A glutamine on one strand of the target, cellulose synthase, lies where the framework, CDR2 and CDR3 of a nanobody converge. In the starting design a binder tryptophan rests against it, while an arginine and a glutamine hydrogen bond to it.

Target sequence: MSKQKLTILQVVPRGGISKRTNQPWEIHTAQCVLEQETSEGKQILVGTINLPNALKDSAPGDYLAEFALQQSMEGKLEPRIVSLVPFGRPTAKPAANANA

Starting nanobody: QVQLQESGGGLVQPGGSLRLSCAASGFTFRLYAMSWVRQAPGEGREWVSRINGGDGKTYYADSVKGRFTIARDNVKNTLYLLMDSLKSDDTAVYYCARQDEYNSPTLLFDYWGQGTQVTVSS

All structures and binding changes here are computed predictions, not observations. Residues are numbered sequentially along each chain, without an antibody scheme. Each step edits the template, meaning the best design so far.

Step 1 changes Thr28 to Ile in the binder's CDR1, where the threonine has no lasting contact with the target. The model suggests that the edit leaves affinity higher than before. Ile28 packs against target Val82, so the gain plausibly comes from pairing nonpolar side chains. The edit enters the template.

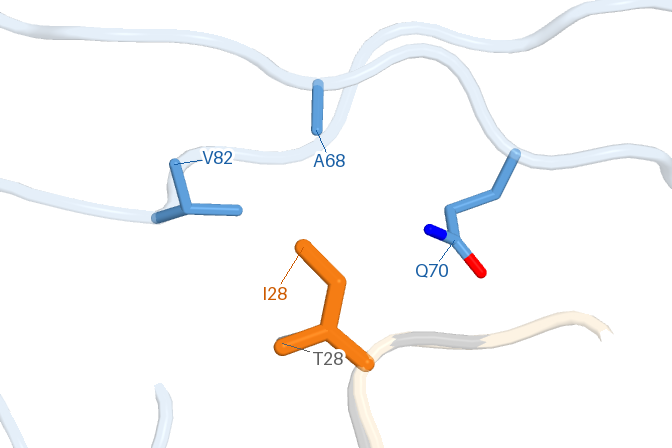
Thr28 to Ile, with the old side chain in gray laid onto the new pose, the new one in orange, and target Ala68, Gln70 and Val82 in blue. Throughout, dashed lines are the polar contacts of just the one model drawn; the text counts only contacts that most of the models share.

Step 2 changes Gln99 to Val and Thr106 to Arg in CDR3. Gln99 hydrogen bonds to target Gln23, and Thr106 lies against target Trp25. Predicted verdict for this variant: an improved binder. Val99 only grazes Gln23, Arg106 only grazes target Ser18, and the binder gives up hydrogen bonds to target Gln23, Asn53 and Ile81. However, binder Val2 now packs against target Gln71 and hydrogen bonds to it through its own backbone, while the Ile28 backbone bonds to target Gln70. This new grip on Gln70 and Gln71 may explain the gain, though neither edit can be credited alone. Both enter the template.

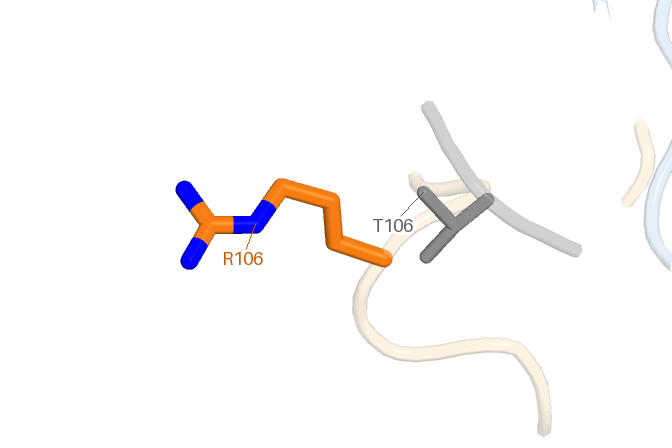
Thr106 to Arg, with the old binder laid onto the new pose and no target residue near enough to draw.

Step 3 changes Asp55 to Glu in CDR2 and Leu107 to Val in CDR3. Asp55 sits near target Glu26, forms a salt bridge with target Lys56 and bonds through its backbone to target Asn53; Leu107 has no stable partner. The pair pushes predicted binding sharply downward. Neither new residue holds a contact, the pose shifts, and the grip on Gln70 and Gln71 is lost. Glutamate keeps the charge but may be too long for this spot. The template stands.

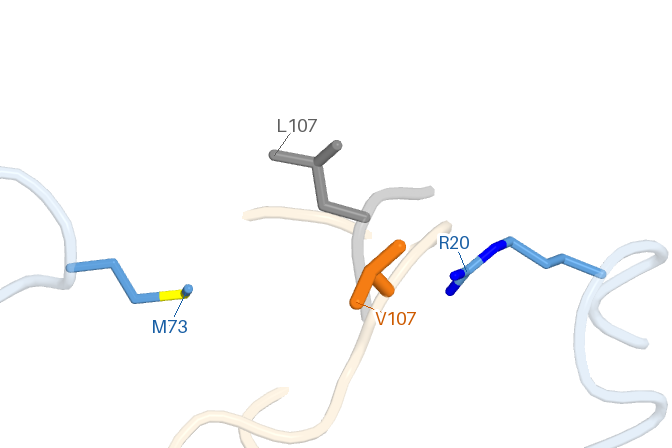
Leu107 to Val, with target Arg20 and Met73.

Step 4 changes Tyr102 to Phe and Asp110 to Thr in CDR3. Tyr102 lies against target Asn50, Pro52 and Arg80, its backbone bonding to Asn50, while Asp110 brushes target Met73. Bearing these substitutions, the binder is expected to bind less strongly. Phe102 keeps those contacts and adds target Leu51, and Thr110 settles against Met73, but the grip on Gln70 and Gln71 goes. The extra local packing apparently does not repay that loss. Neither edit is kept.

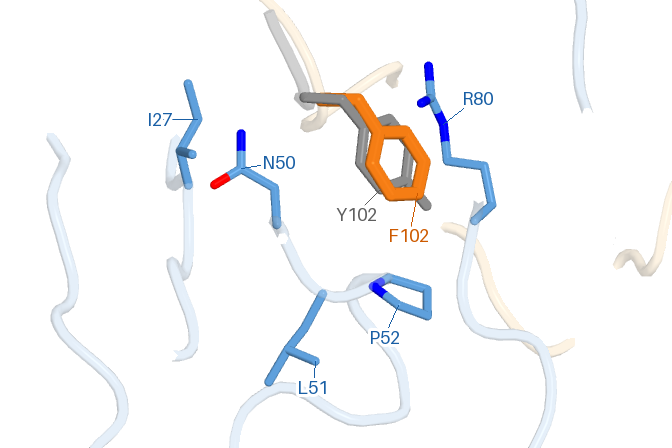
Tyr102 to Phe, with target Ile27, Asn50, Leu51, Pro52 and Arg80.

Step 5 changes Tyr32 to Val in CDR1 and Leu108 to Ile in CDR3. Tyr32 lightly touches target Gln70, Gln71 and Arg80, and Leu108 just reaches target Thr21. The model puts affinity far lower than before. Ile108 packs against target Gln23, but Val32 has no steady contact and the grip on Gln70 and Gln71 opens. The tyrosine may support that grip more than its light contacts suggest. Both edits are dropped.

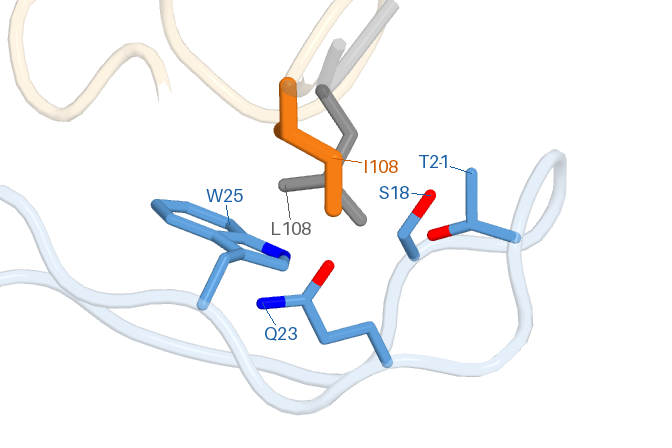
Leu108 to Ile, with target Ser18, Thr21, Gln23 and Trp25.

Step 6 changes Phe109 to Asp in CDR3, replacing a ring that rests on target Thr21 and Gln23. The computed verdict is a roughly equivalent binder. Asp109 hydrogen bonds to Gln23, while binder Ser35 loses its own bond to that residue. A carboxylate suits a glutamine amide, and this seems to be about an even trade. The template keeps Phe109.

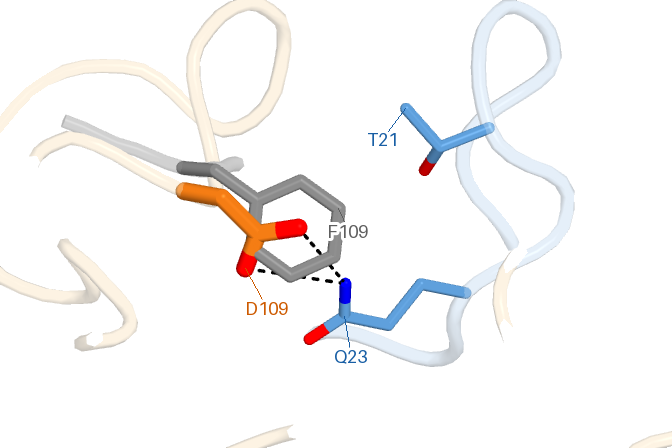
Phe109 to Asp, with target Thr21 and Gln23.

Step 7 changes Glu101 to Gly and Arg106 back to Thr in CDR3. Glu101 lies near the like charge of target Glu26, and Arg106 skims target Ser18. Together they send modelled binding steeply downward. Gly101 makes faint contact with target Ile27, Asn50 and Leu51, Thr106 has no steady partner, and the grip on Gln70 and Gln71 disappears. Any relief of repulsion may be outweighed by a looser loop or by losing the arginine. The template is unchanged.

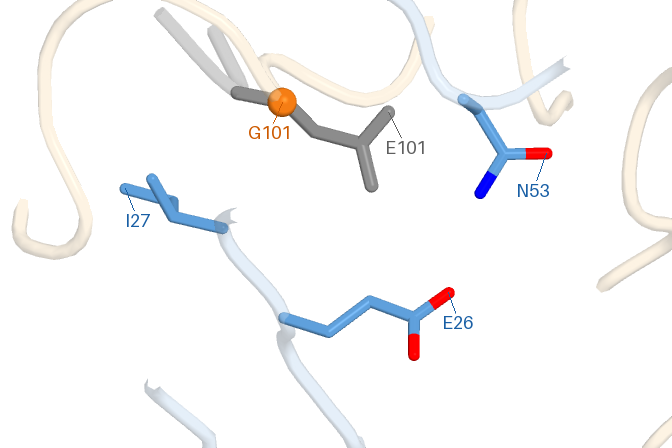
Glu101 to Gly, with target Glu26, Ile27 and Asn53.

Step 8 changes Leu31 to Val in CDR1, where the leucine packs against target Pro52. With this substitution, the binder is predicted to bind far less strongly. No reliable pose emerges, so new contacts cannot be read. Valine is shorter and branches closer to the backbone, and it may fail to reach the proline ring. Leu31 stays.

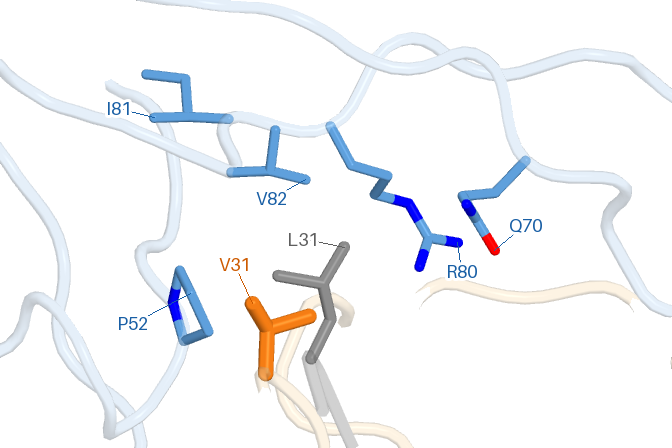
Leu31 to Val, with target Pro52, Gln70, Arg80, Ile81 and Val82.

Step 9 changes binder Tyr32 to Trp, at the position that brushes target Gln70, Gln71 and Arg80. The model suggests that this leaves affinity much lower, and it cannot place the binder with confidence. The larger ring may not fit. Read alongside the valine in step 5, this hints that the position needs something close to tyrosine in size and shape. Tyr32 stays.

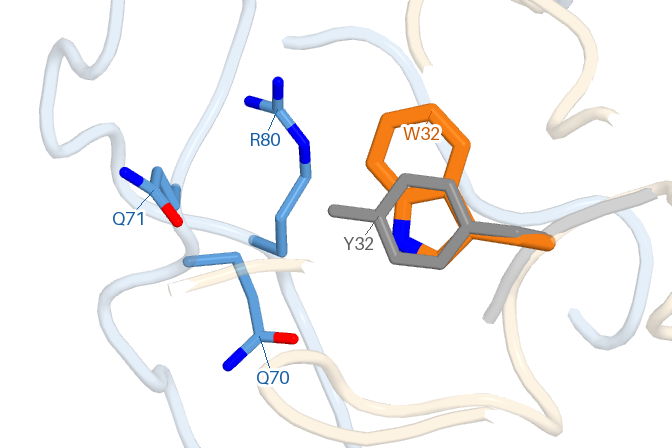
Tyr32 to Trp, laid onto the template's pose, with target Gln70, Gln71 and Arg80.

Step 10 changes Ile28 to Ser and Ser35 to Asn in CDR1. Ile28 holds target Gln70 by packing and a backbone hydrogen bond, and Ser35 bonds to target Gln23. Predicted verdict: a severely impaired binder. Neither replacement keeps a contact. Binder Tyr32 gains a bond to Gln70, but Val2 leaves target Gln71 and binder Arg50 loses its bond to target Pro24. Disturbing separate patches at once probably accounts for the drop. Neither edit is carried forward.

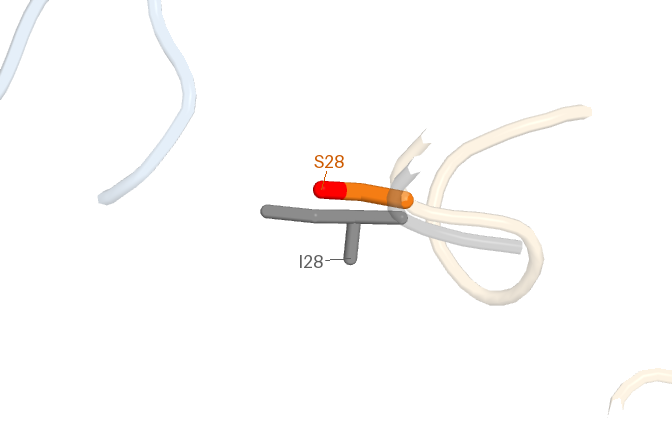
Ile28 to Ser, with the old binder laid onto the new pose and no target residue within drawing range.

Step 11 changes Leu108 to Asp in CDR3, where the leucine has only glancing contact with target Thr21. The edit drives computed binding far downward. Asp108 forms a salt bridge with target Arg20, yet the grip on Gln70 and Gln71 is lost. The new charge pair may draw the binder away from a more valuable attachment. The template keeps Leu108.

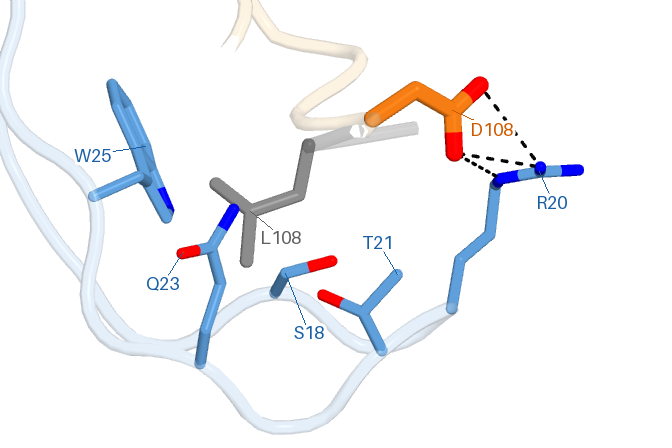
Leu108 to Asp, with target Ser18, Arg20, Thr21, Gln23 and Trp25.

Step 12 changes Arg50 to Asn in CDR2 and Ser104 to Ile in CDR3. Arg50 bonds to the backbone of target Pro24 and forms a salt bridge with target Glu26; Ser104 has no regular partner. Carrying both edits, the binder is expected to bind much more weakly. Its pose is too uncertain to interpret. Asparagine lacks arginine's reach and charge, which is the likelier cause, though Ile104 may contribute. Both edits are set aside.

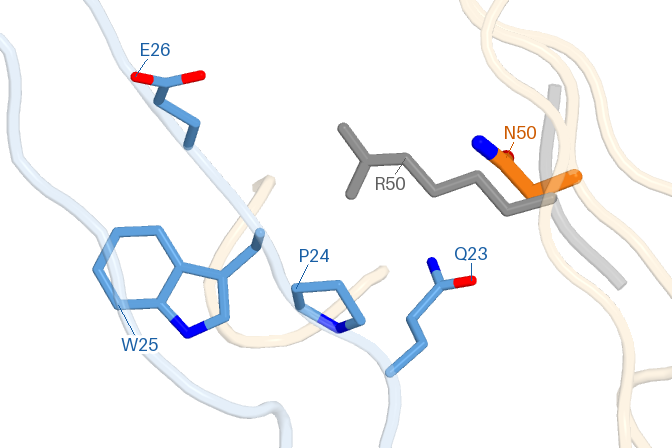
Arg50 to Asn, with target Gln23, Pro24, Trp25 and Glu26.

Step 13 changes Glu101 to Asn and Asn103 to Gln in CDR3. Glu101 neighbours target Glu26, and Asn103 hydrogen bonds to target Glu78. In the model, affinity ends up far below the template's. Asn101 merely grazes target Leu51, Pro52 and Asn53, and Gln103 grazes target Glu26 and Ile27. Losing the Glu78 bond, along with the grip on Gln70 and Gln71, may outweigh any benefit of removing the charge. The template stands.

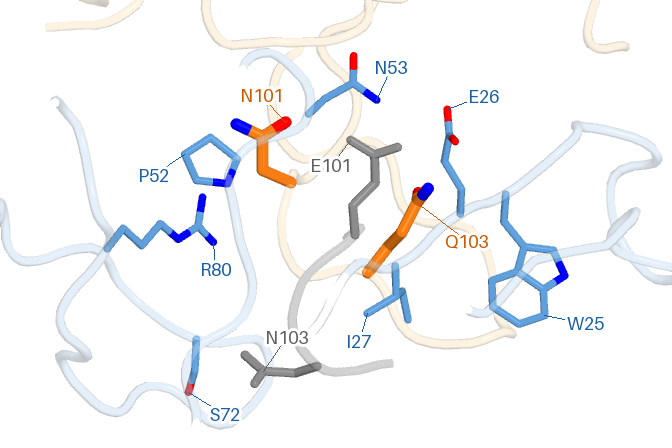
Glu101 to Asn and Asn103 to Gln, with target residues including Glu26, Ile27, Pro52 and Asn53.

Step 14 changes Ile28 to His and Leu31 to Met in CDR1, replacing residues that lie against target Gln70 and Pro52 respectively. The modelled verdict is a greatly impaired binder. There is no trustworthy pose to explain why. Branched aliphatic side chains may fit here better than a polar ring and a flexible chain, but the edits cannot be separated. Neither is kept.

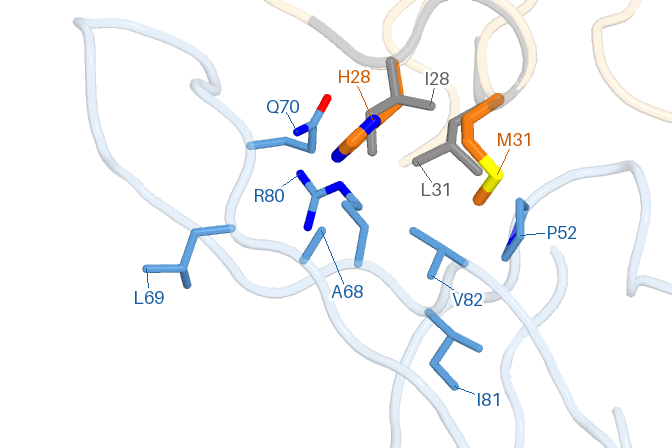
Ile28 to His and Leu31 to Met, laid onto the template's pose, with target residues including Pro52, Gln70 and Val82.

Step 15 changes Phe109 to Leu, again replacing the CDR3 ring that covers target Thr21 and Gln23. This pushes predicted binding a long way down. The pose shifts and Leu109 only brushes target Met73. Binder Tyr32 and Arg50 gain hydrogen bonds, but Val2 and Ile28 lose their grip on Gln71 and Gln70. Since aspartate is tolerated here, engaging Gln23 seems to matter more than being hydrophobic. Phe109 stays.

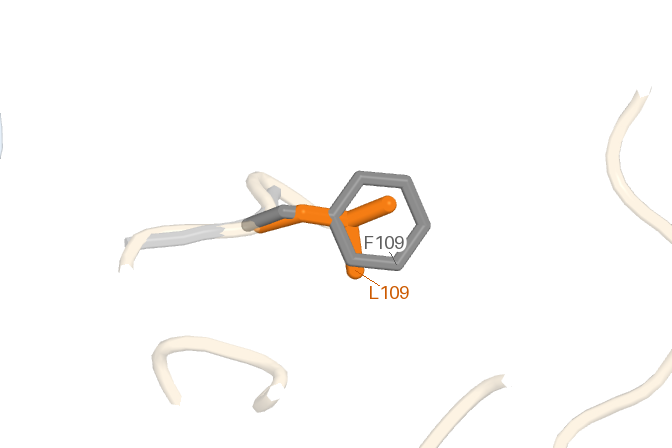
Phe109 to Leu, with the old binder laid onto the new pose and no target residue close enough to show.

Step 16 changes Val99 to Leu in CDR3, where the valine just touches target Gln23. With leucine in place, the binder is predicted to hold the target far less strongly. Leu99 has no lasting contact. Binder Leu107 now meets Gln23, Tyr32 bonds to target Gln70 and Ile28 moves to target Val82, while the earlier grip on Gln70 and Gln71 is lost. The added bulk may act indirectly by rearranging CDR3. The edit is dropped.

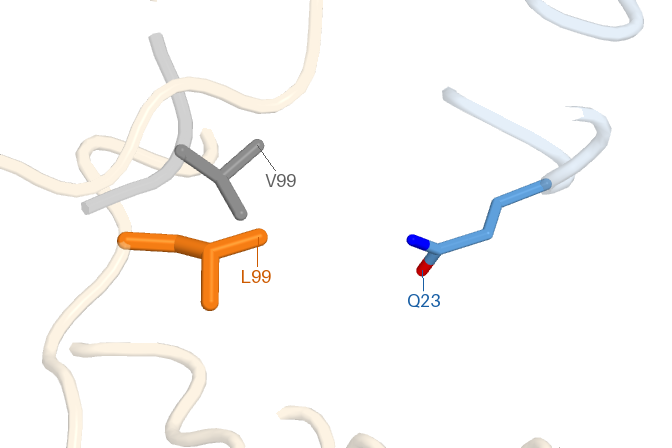
Val99 to Leu, with target Gln23.

The best design is the template from step 2, carrying Thr28 to Ile, Gln99 to Val and Thr106 to Arg. It is predicted to bind far better than the start, with moderate confidence in the interface.

Final nanobody: QVQLQESGGGLVQPGGSLRLSCAASGFIFRLYAMSWVRQAPGEGREWVSRINGGDGKTYYADSVKGRFTIARDNVKNTLYLLMDSLKSDDTAVYYCARVDEYNSPRLLFDYWGQGTQVTVSS

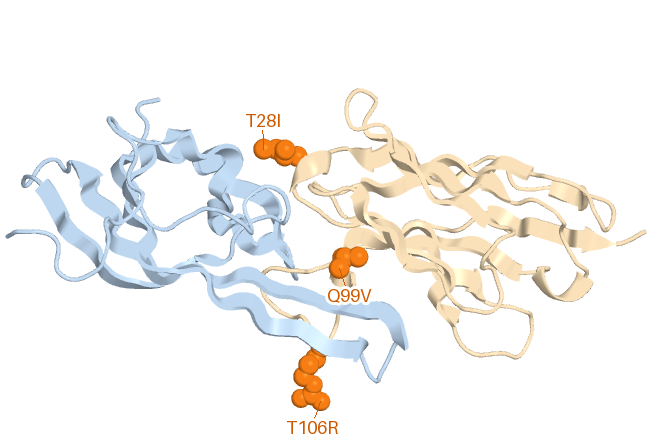
The whole final complex, with the target in pale blue, the binder in pale orange, and the Ile28, Val99 and Arg106 side chains as orange spheres.

The predictions favor a binder that holds the target strand around Gln70 and Gln71. Binder Val2 and Ile28 supply aliphatic packing and backbone hydrogen bonds there, while Arg98 and Tyr111 bond to nearby target backbone. Every variant with weaker predicted binding and a readable pose loses the Val2 and Ile28 grip. Elsewhere, the favored binder places Leu31 and an aromatic Tyr102 against target Pro52, and the rings of Trp47 and Tyr59 against target Pro24. It offers a long, positive Arg50 to target Glu26, a short, acidic Asp55 to target Lys56, and the Asn103 amide to target Glu78, though these preferences rest on contacts and paired edits. Binder position 109 can meet target Gln23 with either a ring or a carboxylate.

The predictions argue against extra bulk at binder positions 32 and 99, a shorter side chain at 31, aspartate at 108 and leucine at 109. Even conservative swaps can be costly here, and a new salt bridge or packing contact is not favored when it comes at the expense of the grip on target Gln70 and Gln71.